Designing a minibinder against alanine acetyltransferase

Target, alanine acetyltransferase from Bacillota: MGYKIRKRTEEDVKEFITWTYDGIYSFYDNNIQQEKIDGFIQSVNSEKQFSVVDENNNLIGNCEFYNVEDDGETILAVGVQMKPSLTGQGNGSNFVHTVVEQGRELLNFSHLELAVVEFNKRAIRTYEKIGFKKKGKFDNEIRGNTYNFIIMAKDWR

Starting binder: PTPKEKALYQKLRDVRYNVTNSDDPKHKPTAKDKVAALEEILAMLKDIGTGSETTRRAIRQVEDLIEKLKAEPSSREYAYQFHFLLKQLAQLFS

The two are predicted to dock like this:
């Protein structure tokens, strides 16, 4: 399976905005918040926000690398989102592996973190397979509900 | 959205942009910088007023994070809370 990351196009962003998920995973829906829509529109020229595509340029997902500032220390973190129709079909490890390894080629980091909501056990298992380890946690109140997030990290020599 | 809410939204975007653009090795935001930004956001939230549950929750969340950062300036958990609180507030007031 030949996935790659590349800069986002306007057409990619128009599709991303439409993505919604089933059940509890509707937590990740893209179409319910104007700021999220604005963020996607603005990401076309980003050097840290990418589309993930297959060999035929079909959309697989997207990713975003972002900084977290910890009292003068800059930490690189990543968020990923797989196309809804491809979730739950065993594609997660290849998707995340592509993002992480090709992200290293472009951004040259030796430490990477992510935050994942605790109920998303499928994603957590995928990250553990890739070599991420649980590092900490925090809570976050989203639309009046409190969600627990797990911070996971991976290091390269 | 009201003019005050629009001003808050823009402030939230400016603070988030500055944190994301901290790639400058000479200028990295400290806990003090974050507290100063949160105190400005808090003043703007209070100026909007406490008439809505959304604004009351936002005020509480910002006050709590200010206290956390003052008590423990170097905390990975509070660093993530700062990042996601600003993102969430921008979503609420967009």
């Amino acid at each position: 399976m030949g996935y790659k990351i590349r800069k986002r196009t306007e057409e990619d962003v128009k599709e991303f905005i439409t993505w919604t998920y089933d059940g509890i995973y509707s937590f990740y829906d893209n179409n319910i918040q104007q700021e999220k829509i604005d963020g996607f529109i603005q990401s076309v020229n980003s050097e840290k926000q990418f589309s993930v595509v297959d060999e035929n340029n079909n959309l697989i997902g997207n990713c975003e690398f972002y900084n977290v500032e910890d009292d003068g220390e800059t930490i690189l973190a990543v968020g990923v989102q797989m196309k809804p129709s491809l979730t739950g079909q065993g594609n997660g490890s290849n998707f995340v592996h592509t993002v992480v390894e090709q992200g290293r080629e472009l951004l040259n980091f030796s430490h990477l973190e992510l935050a994942v909501v605790e109920f998303n056990k499928r994603a957590i298992r995928t990250y553990e397979k890739i070599g991420f380890k649980k590092k900490g946690k925090f809570d976050n109140e989203i639309r009046g509900n409190t969600y627990n997030f797990i911070i996971m990290a991976k290091d390269w020599r | 959205p009201t003019p005050k809410e629009k001003a808050l939204y823009q402030k939230l975007r400016d603070v988030r942009y500055n944190v994301t653009n901290s790639d400058d090795p000479k200028h990295k935001p400290t806990a003090k910088d974050k507290v100063a930004a949160l105190e400005e956001i808090l003043a703007m939230l209070k100026d909007i007023g406490t008439g809505s549950e959304t604004t009351r929750r936002a005020i509480r969340q910002v006050e709590d994070l200010i206290e956390k950062l003052k008590a423990e300036p170097s905390s990975r958990e509070y660093a993530y809370q700062f990042h996601f609180l600003l993102k969430q507030l921008a979503q609420l007031f967009s």

All structures and binding changes here are computed predictions, unconfirmed by experiment.

Q: In the starting binder, D23 hydrogen-bonds to target N67, R60 forms a salt bridge with target E141, and E77 contacts target K137. Is predicted binding tighter, looser or the same with D23→W/R60→Y/E77→Y?

A: Much looser, so the starting design stays. Binder W23 and Y60 find no lasting partners, while Y77 rests against target G136, K137 and I151. Trading polar contacts for bulky rings may be costly, but no single change can be blamed.

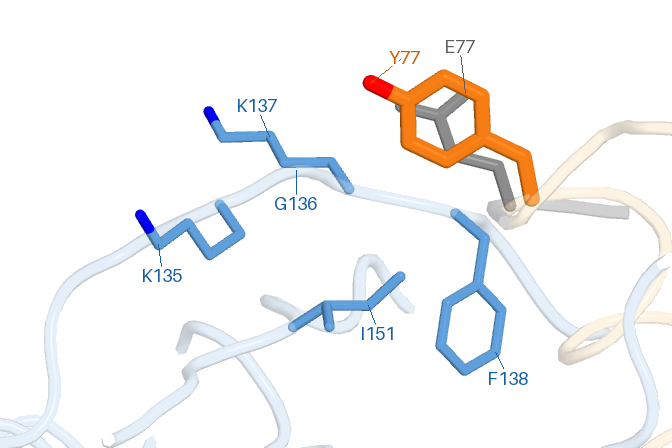
Binder E77→Y near target G136, K137 and I151, with the old side chain gray, the new one orange and target residues blue. Throughout, dashed lines are the polar contacts of just the one model drawn; the description keeps to bonds found in a majority of the models.

Q: Binder V19 touches target E69, and the backbone of binder A31 hydrogen-bonds to target D71. Is V19→R/A31→N predicted to be affinity-enhancing, affinity-reducing or affinity-neutral?

A: Affinity-neutral, and it is set aside. Binder R19 loses the contact, while N31 keeps the backbone bond and also leans on target D71. Loss and gain may cancel.

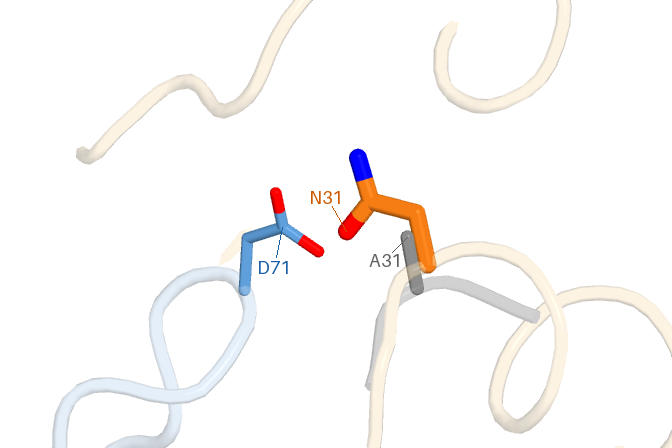
Binder A31→N beside target D71.

Q: Binder D23 and R60 pair with target N67 and E141, and binder Q91 lies against target Q33 and E35. True or false: D23→E/R60→I/Q91→L weakens predicted binding.

A: False; it barely shifts, and the starting design stays. Binder L91 additionally reaches target K36, while binder E23 and I60 disengage. The original contacts at 23 and 60 thus seem dispensable, so their loss alone probably does not explain the first variant.

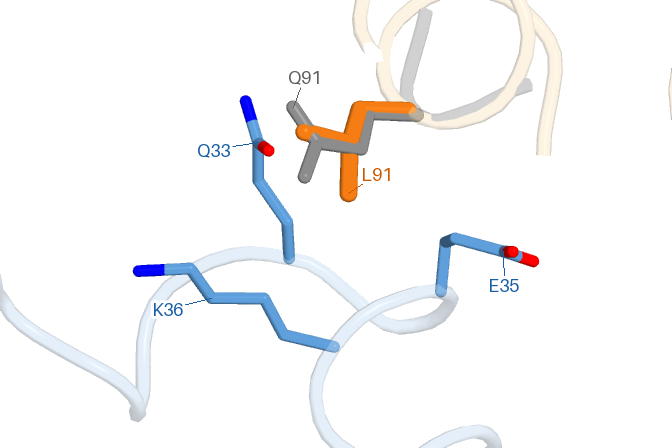
Binder Q91→L with target Q33, E35 and K36.

Q: Binder R16 forms a salt bridge with target E35, and binder K68 grazes target D139. What is the verdict on R16→F/K68→L: tighter, looser or the same?

A: The same in the prediction, and neither change is kept. Neither new side chain holds on to the target. The salt bridge may matter little, or be offset by a new hydrogen bond from binder H83 to the backbone of target N67.

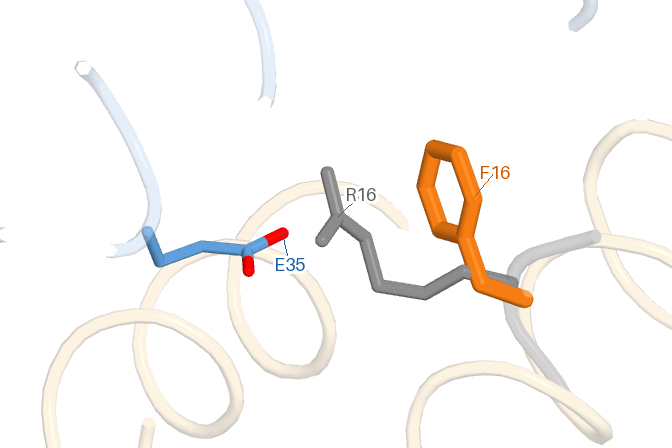
Binder R16→F with target E35.

Q: Binder F84 sits against target A115 and F138, and binder Q88 hydrogen-bonds to the backbone of target E141. Does F84→Y/Q88→S enhance affinity, reduce it or leave it alone?

A: It enhances predicted affinity and becomes the best design so far. Binder Y84 keeps the packing and adds a hydrogen bond to target Y66, while binder S88 preserves the backbone bond. Either the added hydroxyl at 84 or the shorter, less flexible serine could be responsible.

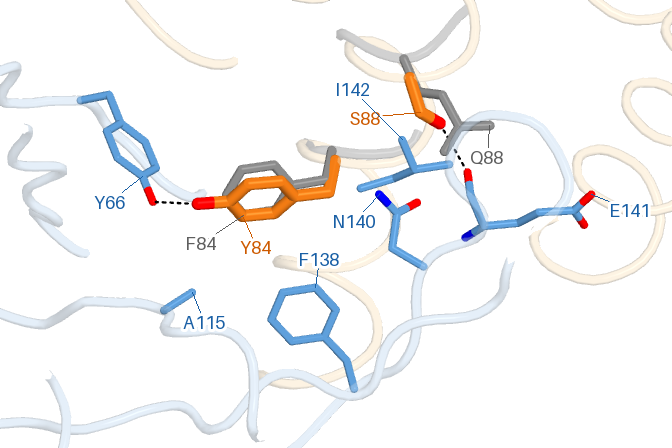
Binder F84→Y/Q88→S among target Y66, A115, F138 and E141.

Q: Binder N21 has no stable partner. Binder R76 forms a salt bridge with target E113 and touches target I75 and I151, and binder E77 touches target K137. True or false: N21→H/R76→K/E77→I makes a weaker binder.

A: False; computed binding hardly moves, and the variant is dropped. Binder H21 meets target Q49, binder I77 only skims the surface, and binder K76 reproduces the arginine's contacts. Lysine probably serves because it also carries a positive charge on a long carbon chain.

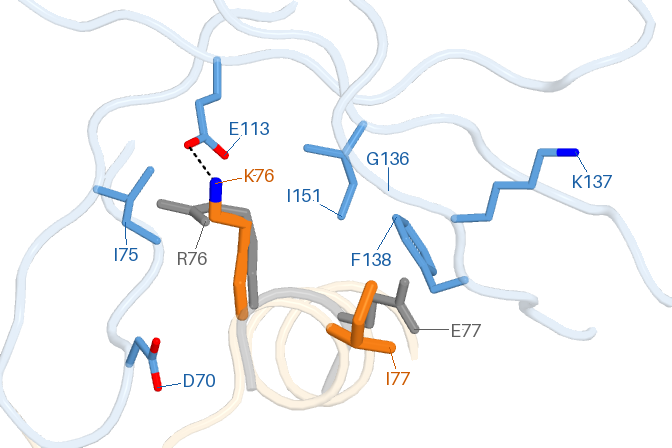
Binder R76→K/E77→I with target I75, E113, K137 and I151.

Q: Binder R76 pairs with target E113, while binder Y84 contacts target Y66, A115 and F138. Is binding tighter, looser or the same after R76→W/Y84→V?

A: Looser, by prediction, so neither change carries forward. Binder W76 gives up the salt bridge and lies against target K135, G136 and I151. Binder V84 touches target F138 and N140 but misses Y66 and A115. The lost charge, the lost ring at 84 or both may account for it.

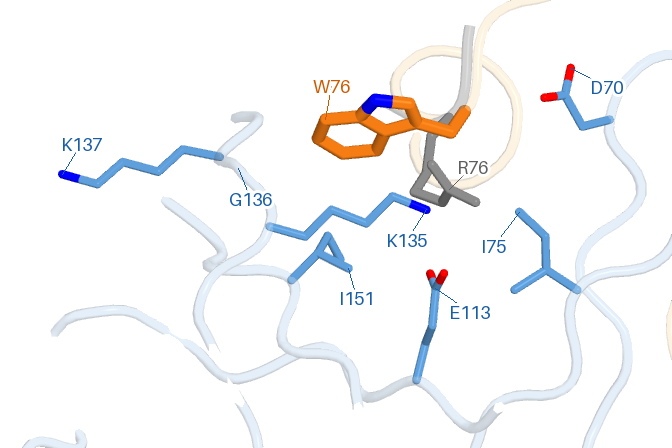
Binder R76→W with target E113, K135, G136 and I151.

Q: Binder Y9 contacts target E35 and D38, binder T20 touches target Y66 and pairs backbones with target N67, and binder A79 sits against target D70. Is Y9→H/T20→H/A79→N affinity-enhancing, affinity-reducing or affinity-neutral?

A: Strongly affinity-reducing in the model, and it is discarded. Binder H9 hydrogen-bonds to target E35, and binder N79 presses against target E69 and D70. Backbone pairing disappears both at binder H20 and between binder P29 and target G72. A larger residue at 79 might displace this edge of the target, though the changes are not tested separately.

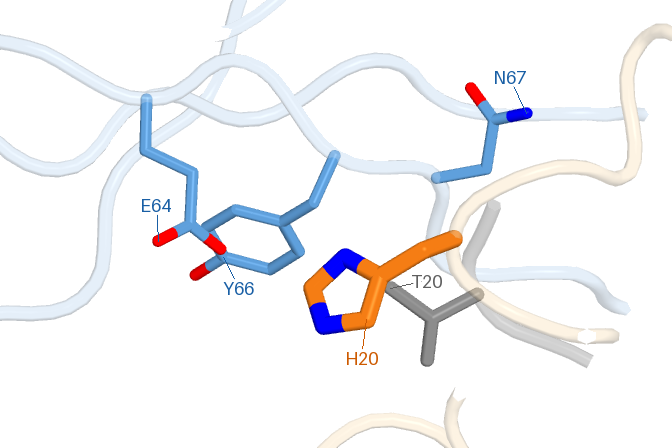
Binder T20→H with target E64, Y66 and N67.

Q: Binder R16 pairs with target E35, and binder T20 and S22 bond through their backbones to target N67. True or false: R16→K/T20→Q/S22→T weakens binding.

A: False; predicted binding is about level, and the best design so far stands. Binder K16 and Q20 make only glancing contact, while T22 keeps its backbone bond. A new hydrogen bond from binder N21 to the backbone of target N67 may compensate.

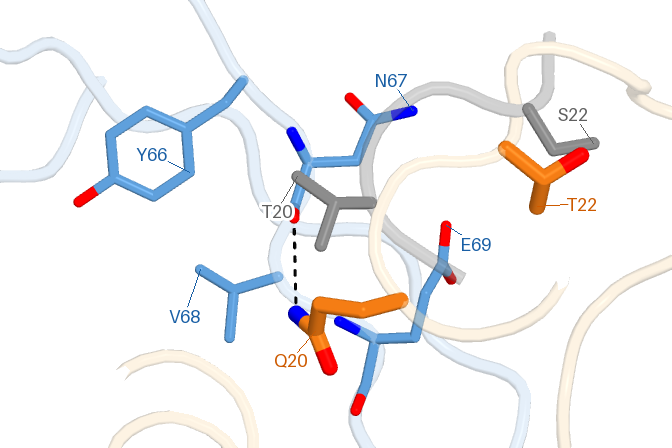
Binder T20→Q/S22→T along target Y66, N67, V68 and E69.

Q: Binder P29 touches target E69 and pairs backbones with target G72. Binder K34 also touches target E69 and hydrogen-bonds to its backbone. What is the verdict on P29→M/K34→Q: tighter, looser or the same?

A: Tighter in the prediction, making this the best design so far. Binder M29 retains the proline's contacts and adds a backbone hydrogen bond to target E69, and binder Q34 keeps the lysine's hydrogen bond. Proline has no backbone NH to donate, so replacing it plausibly helps, although the change at 34 may contribute.

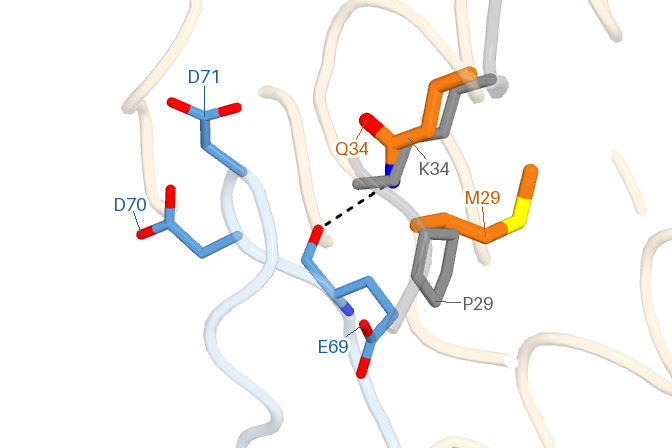
Binder P29→M/K34→Q beside target E69, D70 and D71.

Q: Binder V19 now contacts target N67, while binder Q81 lies on target F138 and hydrogen-bonds to target D139. Does V19→T/Q81→K enhance affinity, reduce it or leave it alone?

A: It leaves computed affinity about where it is, and is not kept. Binder K81 stays on target F138 and forms a salt bridge with target D139, while binder T19 nearly loses touch. The charge pair replaces an existing hydrogen bond, so it may add little.

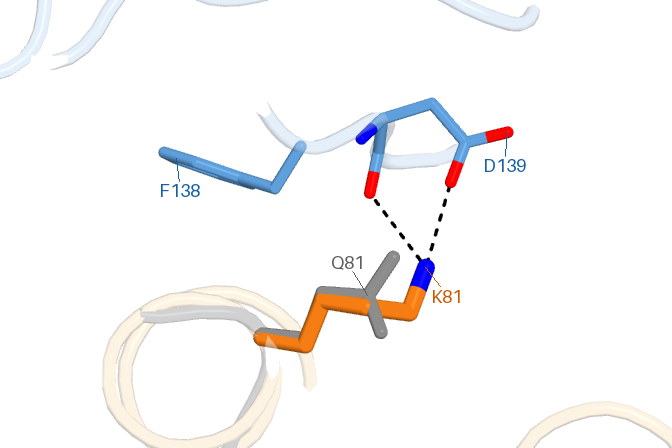
Binder Q81→K with target F138 and D139.

Q: Binder A31 and A79 sit against target D71 and D70 respectively, and binder Y84 contacts target Y66, A115 and F138. True or false: A31→L/A79→L/Y84→Q makes a weaker binder.

A: True, it is predicted to be far weaker and is rejected. Binder L31 comes away from the target, and binder L79 meets target E69 and D70. Binder Q84 contacts target F138 and N140 but loses Y66 and A115. Leucines may fit poorly by this acidic loop, and removing the ring at 84 probably adds to the cost.

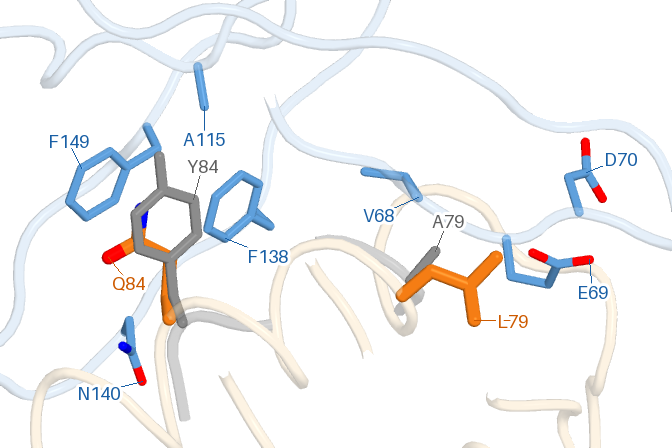
Binder A79→L/Y84→Q with target E69, D70, A115, F138 and N140.

Q: Binder S22 now hydrogen-bonds to target N67, E69 and T74, and binder Q61 touches target E141. Is binding tighter, looser or the same with S22→T/Q61→K?

A: The same, as modelled, so neither change is adopted. Binder K61 gains a salt bridge with target E141, while binder T22 has only a backbone bond to target N67. The two effects may balance.

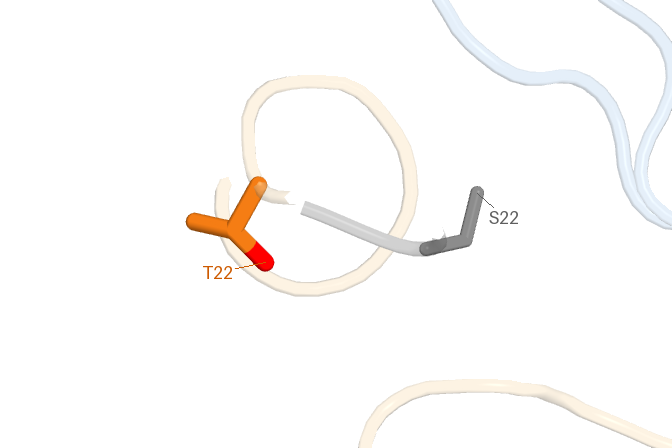
Binder S22→T, with the old binder overlaid on the new pose and no target residue near enough to draw.

Q: Binder M29 contacts target E69 and G72, and binder S94 brushes target Q34 and E35. Is M29→L/S94→E affinity-enhancing, affinity-reducing or affinity-neutral?

A: Affinity-neutral by prediction, and it is left behind. Binder L29 makes the same contacts as methionine, suggesting that the backbone matters more here than the exact side chain. Binder E94 hydrogen-bonds to the backbone of target Q34 and E35; the contacts do not explain why this brings no gain.

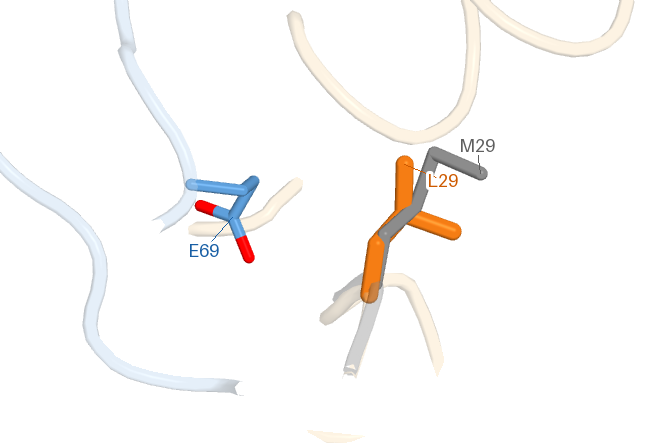
Binder M29→L beside target E69.

Q: Binder N21 has no lasting contact, binder H83 rests on target Y66, and binder Y84 hydrogen-bonds to that tyrosine while touching target A115 and F138. True or false: N21→Q/H83→V/Y84→F weakens binding.

A: False, predicted binding strengthens, and this becomes the best design so far. Binder Q21 hydrogen-bonds to target Q49, E64 and the backbone of F65. Binder V83 makes little contact, and binder F84 nestles among target A115, F138, N140 and F149. Glutamine's extra reach is a plausible cause, though it is not isolated, and the hydroxyl at 84 appears unnecessary.

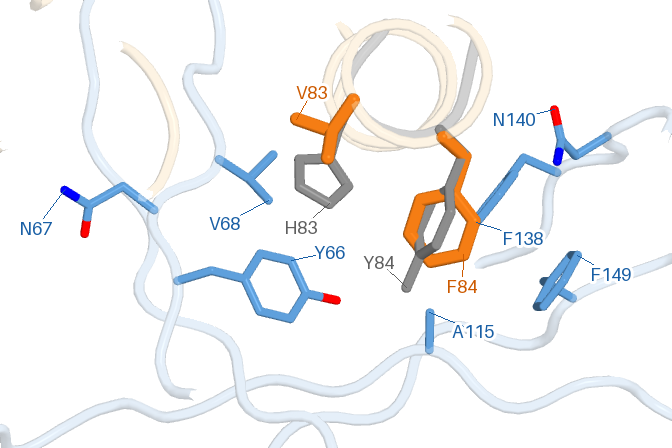
Binder H83→V/Y84→F among target Y66, V68, A115, F138 and F149.

Q: Binder D23 now pairs with target K48 and N67, and binder Q91 hydrogen-bonds to target Q33 and E35. What is the verdict on D23→E/Q91→W: tighter, looser or the same?

A: The same in the computation, so it is not carried forward. Binder E23 keeps both partners, and binder W91 lies against target Q33, I142 and R143. The new packing may just repay the lost hydrogen bonds.

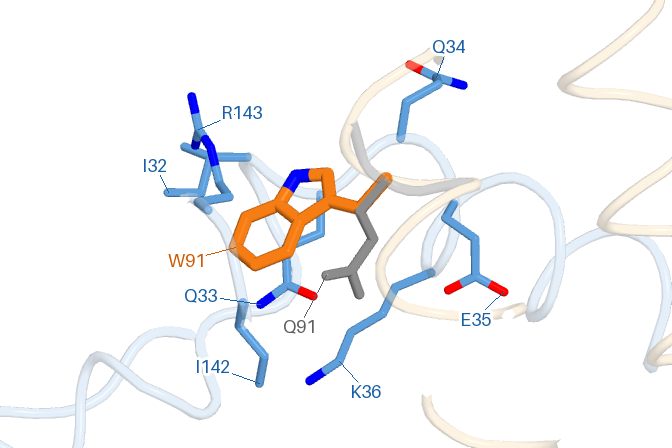
Binder Q91→W with target Q33, E35, I142 and R143.

The best design overall carries N21→Q/P29→M/K34→Q/H83→V/Q88→S, with position 84 back at phenylalanine. It is predicted to bind far better than the start, and its interface is modelled with confidence.

Final binder: PTPKEKALYQKLRDVRYNVTQSDDPKHKMTAKDQVAALEEILAMLKDIGTGSETTRRAIRQVEDLIEKLKAEPSSREYAYQFVFLLKSLAQLFS

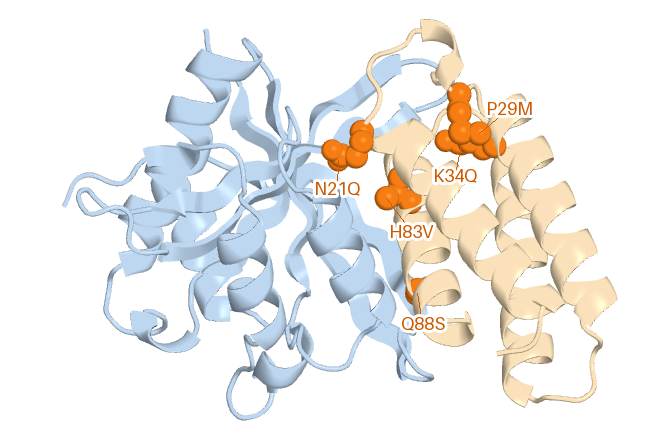
The whole final complex, with the target pale blue, the binder pale orange and side chains that differ from the start as orange spheres.

The predictions favor an aromatic core on the binder's fourth helix, where Y80 and F84 cover target A115, F138 and their hydrophobic neighbours. Phenylalanine and tyrosine both suit position 84; the role of Y80 is inferred from contacts alone. Around this core they favor a long positive side chain at binder 76 for target E113, glutamine or lysine at binder 81 for target D139, and a small hydrogen-bonding residue at binder 88 for the backbone of target E141.

They also favor hydrogen bonds along the target's strand and loop from E64 to G72. The binder supplies these with glutamines at 21 and 34 and a residue with a free backbone NH, such as methionine or leucine, at 29. Binder Y9, R13, R16, K87 and Q91 meet the target helix around E35, where the changes tried at 16 and 91 make little predicted difference.

The predictions argue against removing the ring at binder 84 or enlarging binder A79 beside target D70. Every variant that does either fares worse, though always alongside other changes. They also disfavor placing large aromatics at binder 23, 60 and 77 together, and variants adding salt bridges from binder 61 or 81 show no predicted gain.